The target was CDP-6-deoxy-L-threo-D-glycero-4-hexulose-3-dehydrase reductase from Hyphomicrobiales, possibly a single domain of it: MTMTDESMSRETMDAPAMATVRFEPDGVEVVMEPDETILEAGLRAGIAIPCSCCEGMCGTCRMQKLSGEVDMQQNGALFDDEVEAGEILACCSRPLGAVVVRLP

The starting design was a 73-residue helical minibinder: SNESKEELIRLFFELIKLIKEFERNPSEEDREILEELKRDAKIIRGWLEEEDIDIEEAKEFAKRLIRIIKRLR

Predicted complex (target, then binder):
Amino acid sequence: MTMTDESMSRETMDAPAMATVRFEPDGVEVVMEPDETILEAGLRAGIAIPCSCCEGMCGTCRMQKLSGEVDMQQNGALFDDEVEAGEILACCSRPLGAVVVRLP
Amino acid sequence: SNESKEELIRLFFELIKLIKEFERNPSEEDREILEELKRDAKIIRGWLEEEDIDIEEAKEFAKRLIRIIKRLR
């Protein structure tokens, strides 16, 4: 019947699994925050990535994925053959694990 | 100028969606023109990545491509 401990730990970080992106050729690696896109992670790390629409409509954030898998919610700026060749849109791609991309 | 670039982005987006819809069920007779449309769409996309383009000319080009693909449907 004791309710004496009302100040518990505040370490309630609900970080997702360790998804990462590494930007080549510089080798900068970033641990992804929840729901963060590769564009947002790059900006947080000080990497300039072009982005006119930032919604996957224009393709200005195009870059090459060298390894890993992403969840890409594009609105159509890349054709299927380009996606098959490893192109992604940084503004709407989220790593599913460890991902390596080449800066444009 | 910002309004013109926004319109070009919208036209490009419409063009790409139409090409992708057509690409899913192409007739053999339309395959060659579909590849030309894709090539031209990539040219417009390249222009969006540059700062010194003739936006009005690009918009007219995109509109013409949209008209072409709508007739193929």
């Amino acid at each position: 019947m004791t309710m004496t401990d009302e100040s518990m730990s505040r370490e309630t970080m609900d970080a997702p699994a360790m998804a990462t992106v590494r930007f080549e050729p510089d080798g900068v690696e970033v641990v992804m925050e929840p729901d963060e896109t590769i564009l947002e992670a790059g900006l947080r790390a000080g990497i300039a990535i072009p982005c006119s629409c930032c919604e996957g409509m224009c393709g200005t954030c195009r870059m090459q994925k060298l390894s890993g898998e992403v969840d890409m919610q594009q609105n159509g700026a890349l054709f299927d053959d380009e996606v098959e060749a490893g192109e992604i849109l940084a503004c709407c791609s989220r790593p599913l694990g460890a991902v390596v991309v080449r800066l444009p | 100028s910002n309004e013109s670039k926004e319109e070009l982005i919208r036209l490009f987006f419409e063009l790409i969606k139409l090409i992708k819809e057509f690409e899913r069920n192409p007739s053999e007779e339309d395959r060659e023109i579909l590849e030309e449309l894709k090539r031209d769409a990539k040219i417009i996309r390249g222009w969006l990545e540059e700062e010194d383009i003739d936006i009005e000319e690009a918009k007219e080009f995109a509109k013409r491509l949209i008209r072409i693909i709508k007739r193929l449907r």

The site lay mostly on two of the target's loop segments, M57 to T60 and Q74 to F79, bordered by R62 on a strand and the acidic D81 and E82 in a helix. Binder helix 1 lay against both loops, while helix 2 reached F79, G59, T60 and the charged residues. All structures and binding effects here were computed, not measured, and may be mistaken. Each design was built on the baseline, the best design up to that point.

## Design 1: I16M

Binder I16, in helix 1, rested against target G76 and F79. With I16M, the binder was expected to bind more tightly, and this became the baseline. M16 touched A77, L78 and F79, although binder K42 lost its salt bridge to D81. Methionine's longer, unbranched chain probably followed the loop more closely than isoleucine could.

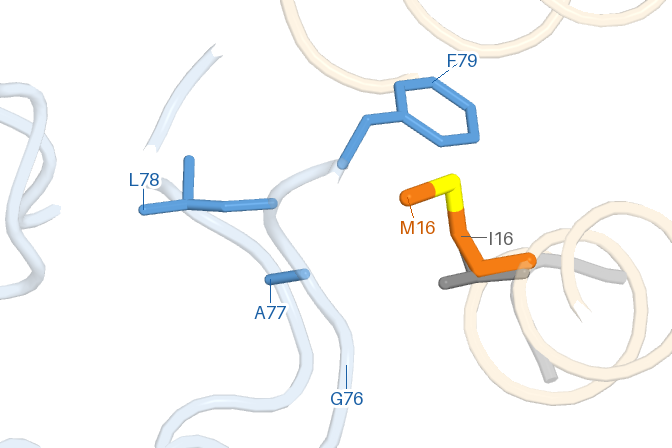
I16M, with the old side chain in gray, the new one in orange, and target G76, A77, L78 and F79 in blue. Each close-up shows one of several predicted models, with close polar atoms joined by dashes; the text follows the consensus of the predictions, so the two can differ.

## Design 2: K42R and E49V

In binder helix 2, K42 touched target F79, while E49 touched T60 and formed a salt bridge with R62. Predicted binding went up with K42R and E49V, and both were carried forward. R42 kept F79 and gained a salt bridge to E82, and V49 kept T60 but gave up R62. Arginine's reach or valine's nonpolar contact may have helped, but neither was tested alone.

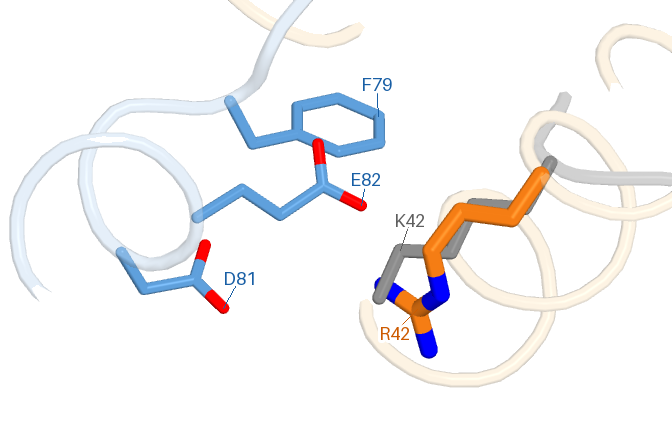
K42R beside target F79, D81 and E82.

## Design 3: I19L and K20P

Binder I19 touched target F79, and K20 lay against G76 and F79, hydrogen bonding to the backbone of G76 and L78. In silico, the I19L/K20P variant's affinity fell far below the baseline's. L19 still met F79, but P20 made no lasting contact. Proline was the likelier cause, since it cannot donate those hydrogen bonds and tends to disrupt a helix.

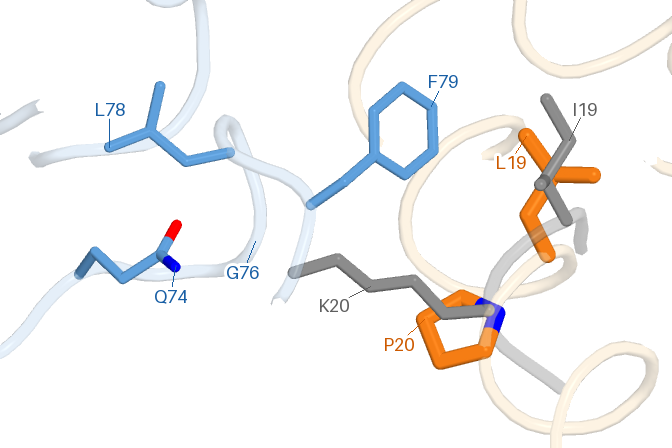
K20P and I19L near target Q74, G76, L78 and F79.

## Design 4: R45Y

Binder R45, in helix 2, touched target G59 and R62, hydrogen bonded to the A77 backbone and formed a salt bridge with E82. With R45Y, the binder was expected to bind far less tightly, and it could not be placed reliably on the target. Tyrosine removed the like charge near R62, but presumably could not replace arginine's polar links.

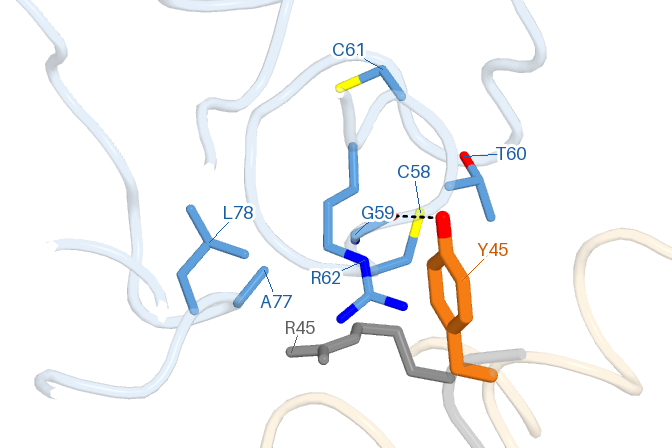
R45Y among target G59, T60, R62 and A77.

## Design 5: K5E and F12W

In binder helix 1, K5 only grazed target S52, while F12 sat against M57, C58 and A77. Predicted binding dropped sharply with K5E and F12W. E5 had no persistent contact, and W12 held only C58, adding a hydrogen bond to its backbone. Binder I9 lost C58, and K20 lost its hydrogen bond to G76. The larger ring may have displaced the helix, though K5E could have contributed.

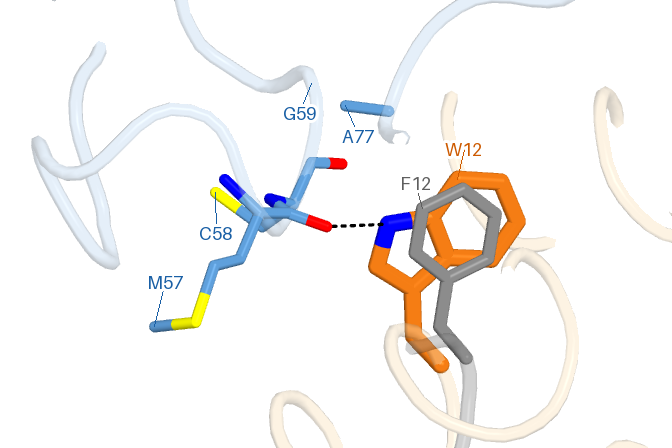
F12W beside target M57, C58, G59 and A77.

## Design 6: K38Y

Binder K38, in helix 2, lay against target F79 and formed a salt bridge with D81. The K38Y variant's computed affinity declined steeply relative to the baseline, and no dependable binding arrangement emerged. A slender, positive side chain probably suited this acidic edge better than a bulky neutral ring.

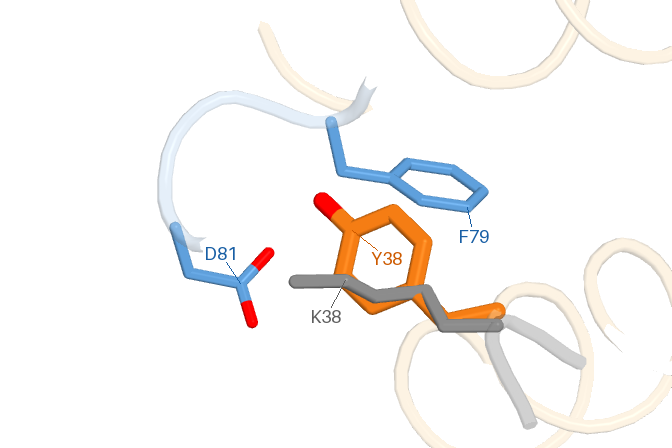
K38Y next to target F79 and D81.

## Design 7: M16Q and R42T

Binder M16 touched target A77, L78 and F79, and R42 touched F79 and paired with E82. With M16Q and R42T, the binder was expected to bind much more weakly, and its position became uncertain. Glutamine brought a polar group to a nonpolar contact, and threonine lacked arginine's length and charge. Either could have been responsible.

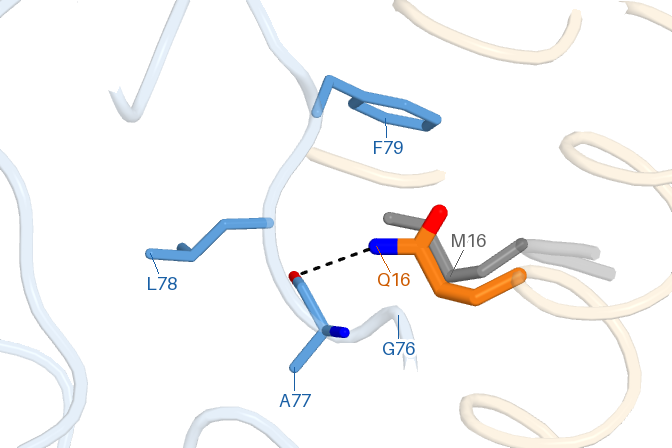
M16Q beside target G76, A77, L78 and F79.

## Design 8: F13I and K70R

Binder F13 touched target M57 and N75, while K70, in helix 3, had no regular target contact. Predicted binding rose with F13I and K70R, and both joined the baseline. I13 met M57 and C58, and R70 stayed off the target. Binder L48 gained T60, while I9 loosened from C58 and F12 lost M57 and A77. The smaller residue at 13 may have let the helices settle differently, although its effect was not isolated.

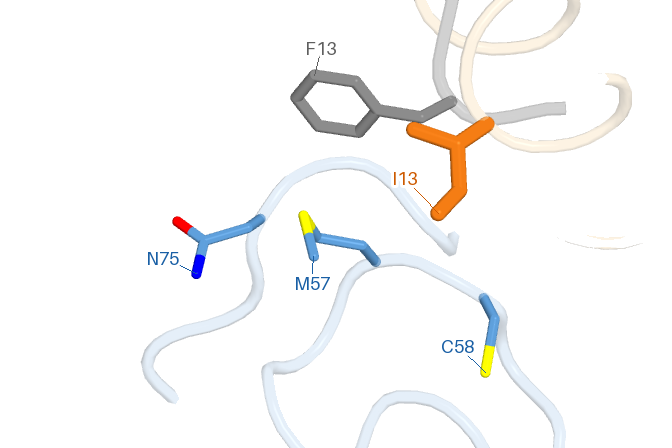
F13I near target M57, C58 and N75.

## Design 9: S27P and E60R

Neither binder S27, in a loop, nor E60, in helix 3, engaged the target. In silico, the S27P/E60R variant's affinity was about level with the baseline's, which was retained. Both new residues also stayed clear of the site, probably explaining why a proline and a charge reversal mattered so little.

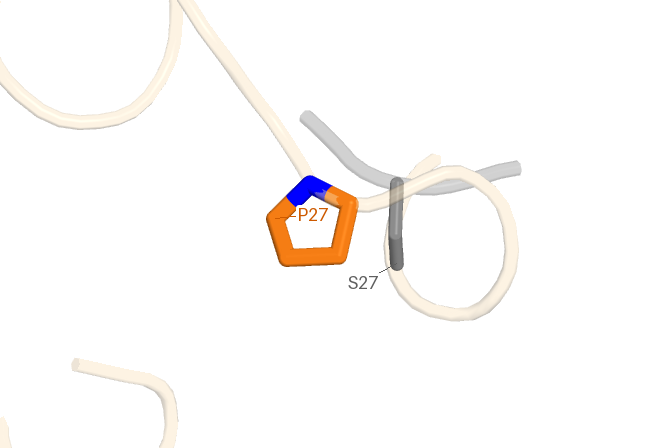
S27P, with no target residue close enough to draw.

## Design 10: M16F and R42L

In the current baseline, binder M16 touched target A77 and F79, and R42 lay against F79 and E82. With M16F and R42L, the binder was expected to bind far less tightly, and no trustworthy complex was obtained. Both replacements were hydrophobic, but the rigid ring may have crowded the loop, and leucine offered no charge to complement E82.

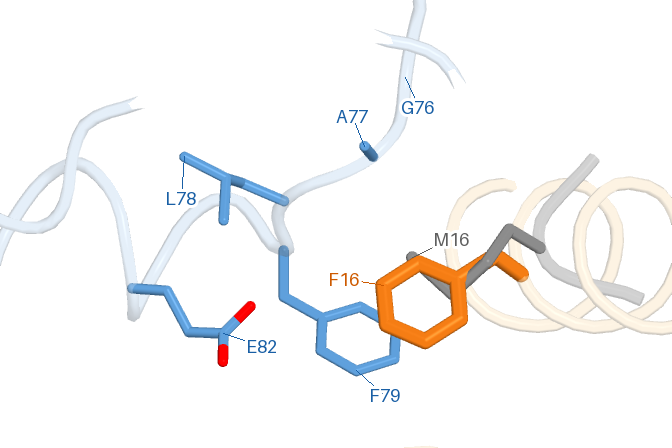
M16F near target A77, L78, F79 and E82.

## Design 11: I19R and L48A

Binder I19 touched target F79, and L48, in helix 2, touched T60. Predicted binding went down heavily with I19R and L48A. R19 still reached F79, but A48 lost T60. Binder M16 lost A77, and K20 lost its contact with G76 and its hydrogen bond to L78. New contacts from I9 to C58 and T60, and a salt bridge from R42 to D81, apparently did not compensate. Either mutation could have unsettled the fit by removing a hydrophobic side chain.

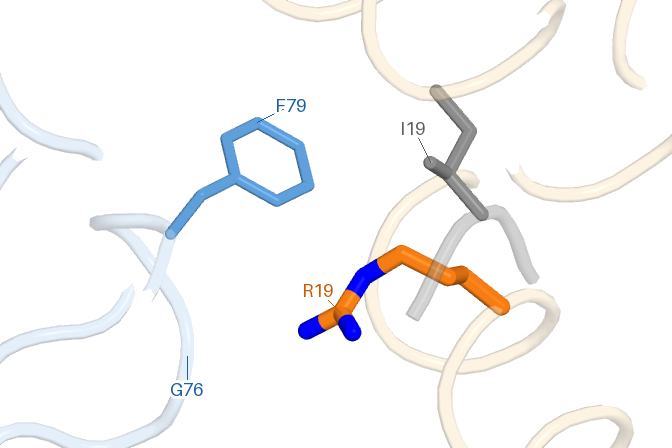
I19R beside target G76 and F79.

## Design 12: I9M

Binder I9, early in helix 1, only brushed target S52 and C58. The I9M variant's modelled affinity was on par with the baseline, and the mutation was not kept. M9 made fuller contact with S52, C53 and C58, which suggested that extra packing at this edge was worth little.

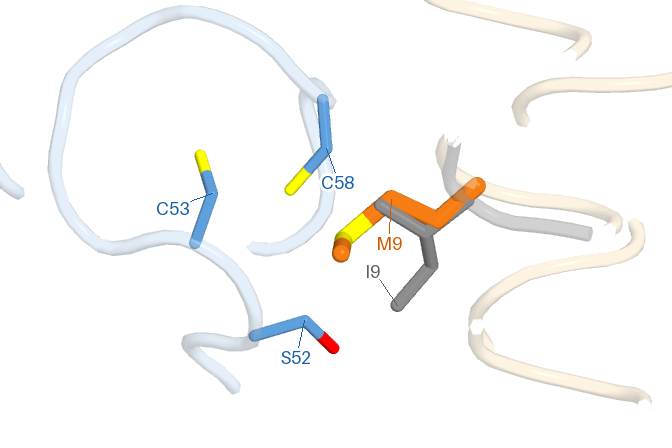
I9M against target S52, C53 and C58.

## Design 13: E23D and R42E

Binder E23, in helix 1, grazed target F79, while R42 rested against F79 and E82. With E23D and R42E, the binder was expected to bind much less tightly and had no well-defined placement. E23D was a modest shortening, so the likelier problem was the negative charge that R42E introduced near D81 and E82.

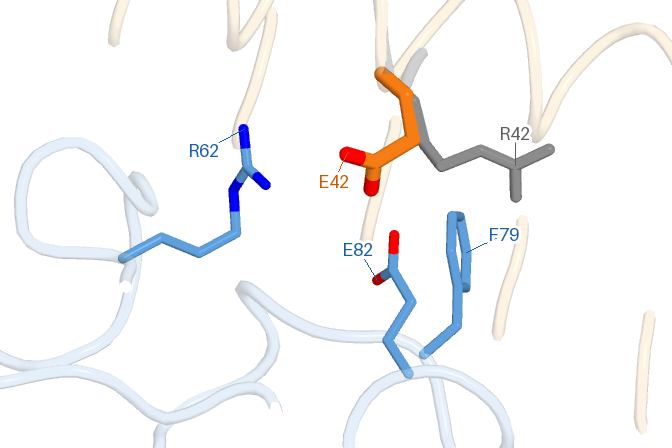
R42E, laid onto the earlier design's pose, with target R62, F79 and E82.

## Design 14: N2L and I9M

Binder N2 had no stable target contact, and I9 lightly touched target S52 and C58. Predicted binding stayed put with N2L and I9M, and neither was adopted. M9 again met S52, C53 and C58, while L2 remained off the interface, where it presumably had little to add.

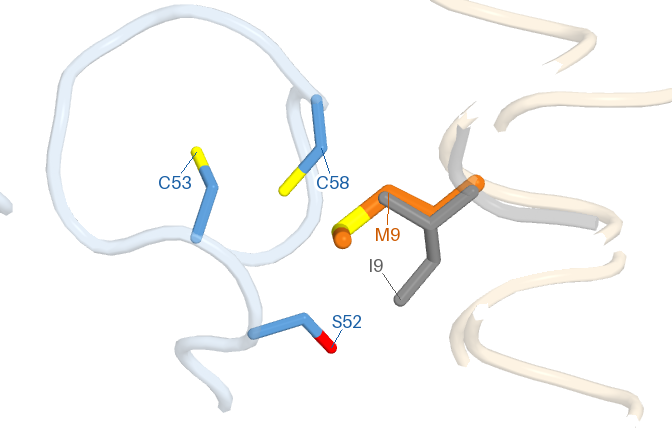
I9M near target S52, C53 and C58.

## Design 15: I13V

Binder I13 lay against target M57 and C58. In silico, the I13V variant's affinity roughly matched the baseline's, so I13 stayed. V13 kept M57 but lost C58, and binder L48 lost T60. A compact nonpolar contact with M57 appeared sufficient, and the lost contacts seemed dispensable here.

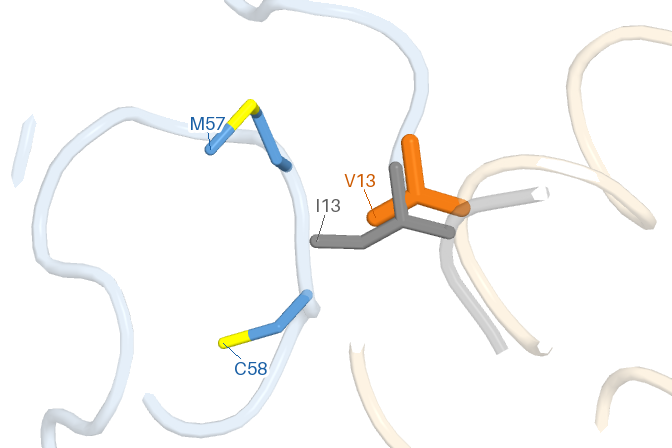
I13V beside target M57 and C58.

## Design 16: I9M and P26V

Binder I9 skimmed target S52 and C58, and P26 sat in a loop off the interface. With I9M and P26V, the binder was expected to bind about as tightly, leaving the baseline unchanged. M9 reached S52, C53 and C58, and V26 did not engage the target. The loop seemed able to do without its proline.

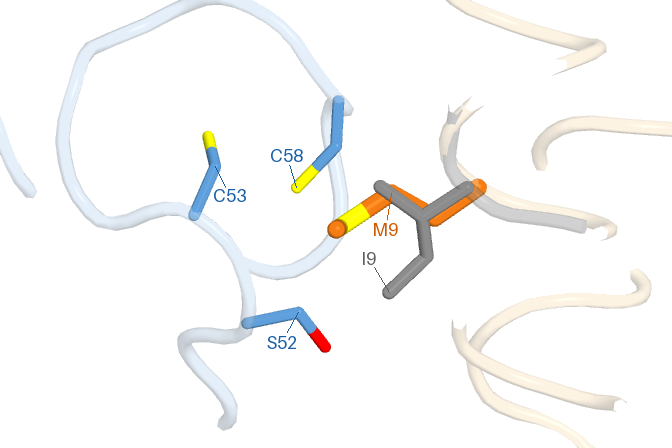
I9M with target S52, C53 and C58.

## Design 17: I9M and E32R

Binder I9 was in marginal contact with target S52 and C58, while E32, in helix 2, had no consistent target partner. Predicted binding held steady with I9M and E32R, and neither was carried forward. M9 made the same contacts as before, and R32 found none, so the charge reversal probably lay too far from the site to matter.

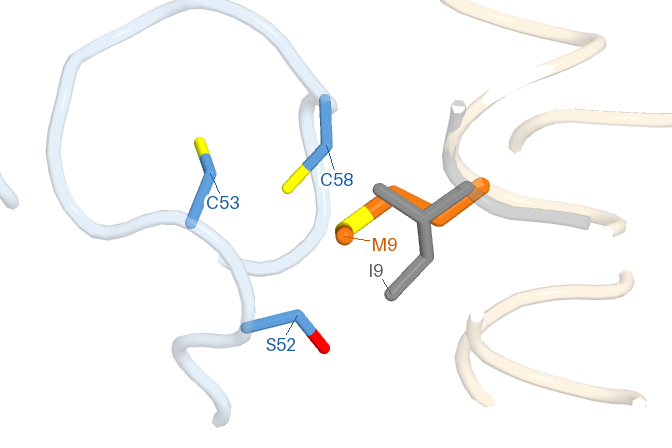
I9M alongside target S52, C53 and C58.

## Design 18: I13F and M16V

Binder I13 touched target M57 and C58, and M16 touched A77 and F79. The I13F/M16V variant's computed affinity fell well below the baseline's, a large loss. F13 returned to M57 and N75, and V16 held only F79. Binder F12 regained A77 and A41 met F79, while R45 lost R62 and L48 lost T60. Since earlier baselines had accommodated F13, valine's short reach was the stronger suspect, though undoing F13I may have added to the loss.

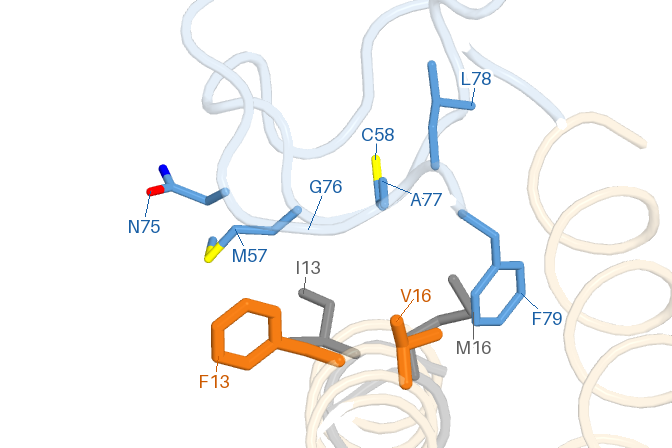
M16V and I13F with target M57, C58, N75, A77 and F79.

## Design 19: I9Y and M16W

Binder I9 grazed target S52 and C58, and M16 lay against A77 and F79. With I9Y and M16W, the binder was expected to bind far more weakly, and its location on the target was unresolved. Tryptophan may have been too bulky for the loop, echoing the design with M16F, but tyrosine could also have interfered.

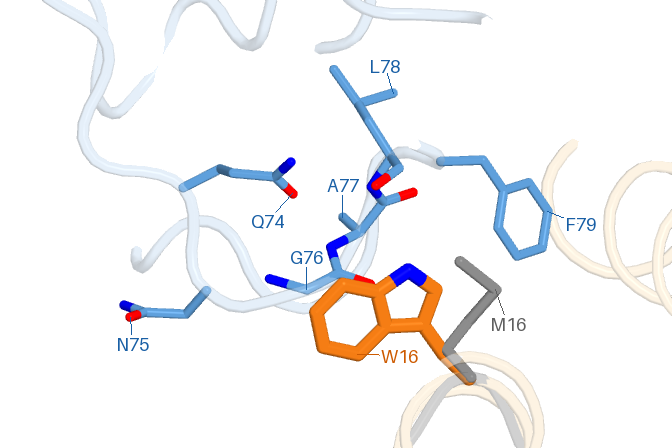
M16W, laid onto the earlier design's pose, with target G76, A77, L78 and F79.

## The best design and what the predictions favored

Design 8 was the best overall, carrying F13I, I16M, K42R, E49V and K70R. Its modelled interface was confident, and it was predicted to bind far better than the start: SNESKEELIRLFIELMKLIKEFERNPSEEDREILEELKRDARIIRGWLVEEDIDIEEAKEFAKRLIRIIRRLR

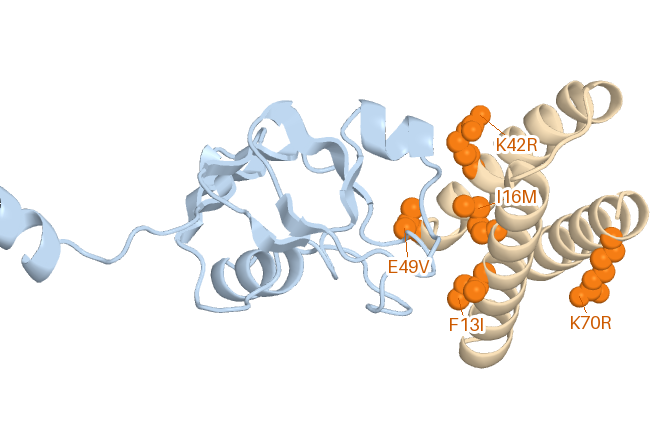
The final complex, with the target in pale blue, the binder in pale orange and side chains that differ from the start as orange spheres.

The predictions favored surrounding target F79 with binder M16, I19, K20, K38 and R42. Position 16 did best with a flexible, nonpolar methionine that also reached A77. Designs with Q, V, F or W there fared far worse, although each carried a second mutation. At the other loop, the favored residues were F12 against target C58, a compact I13 or V13 against M57, and nonpolar L48 and V49 by T60.

Long, positive side chains were favored around the target's exposed loop backbone and acidic edge. Binder K20 hydrogen bonded to L78, and R45 linked A77 and E82 despite the nearby R62. K38 and R42 ended without steady salt bridges, so their packing against F79 may have mattered alongside their charge.

The predictions argued most directly against tyrosine at binder position 38 or 45. Paired mutations also cautioned against proline at 20, tryptophan at 12, arginine at 19 together with alanine at 48, and shorter neutral or acidic residues at 42. Extra contact from methionine at 9 brought no predicted gain, nor did the mutations at 2, 26, 27, 32 and 60, away from the interface.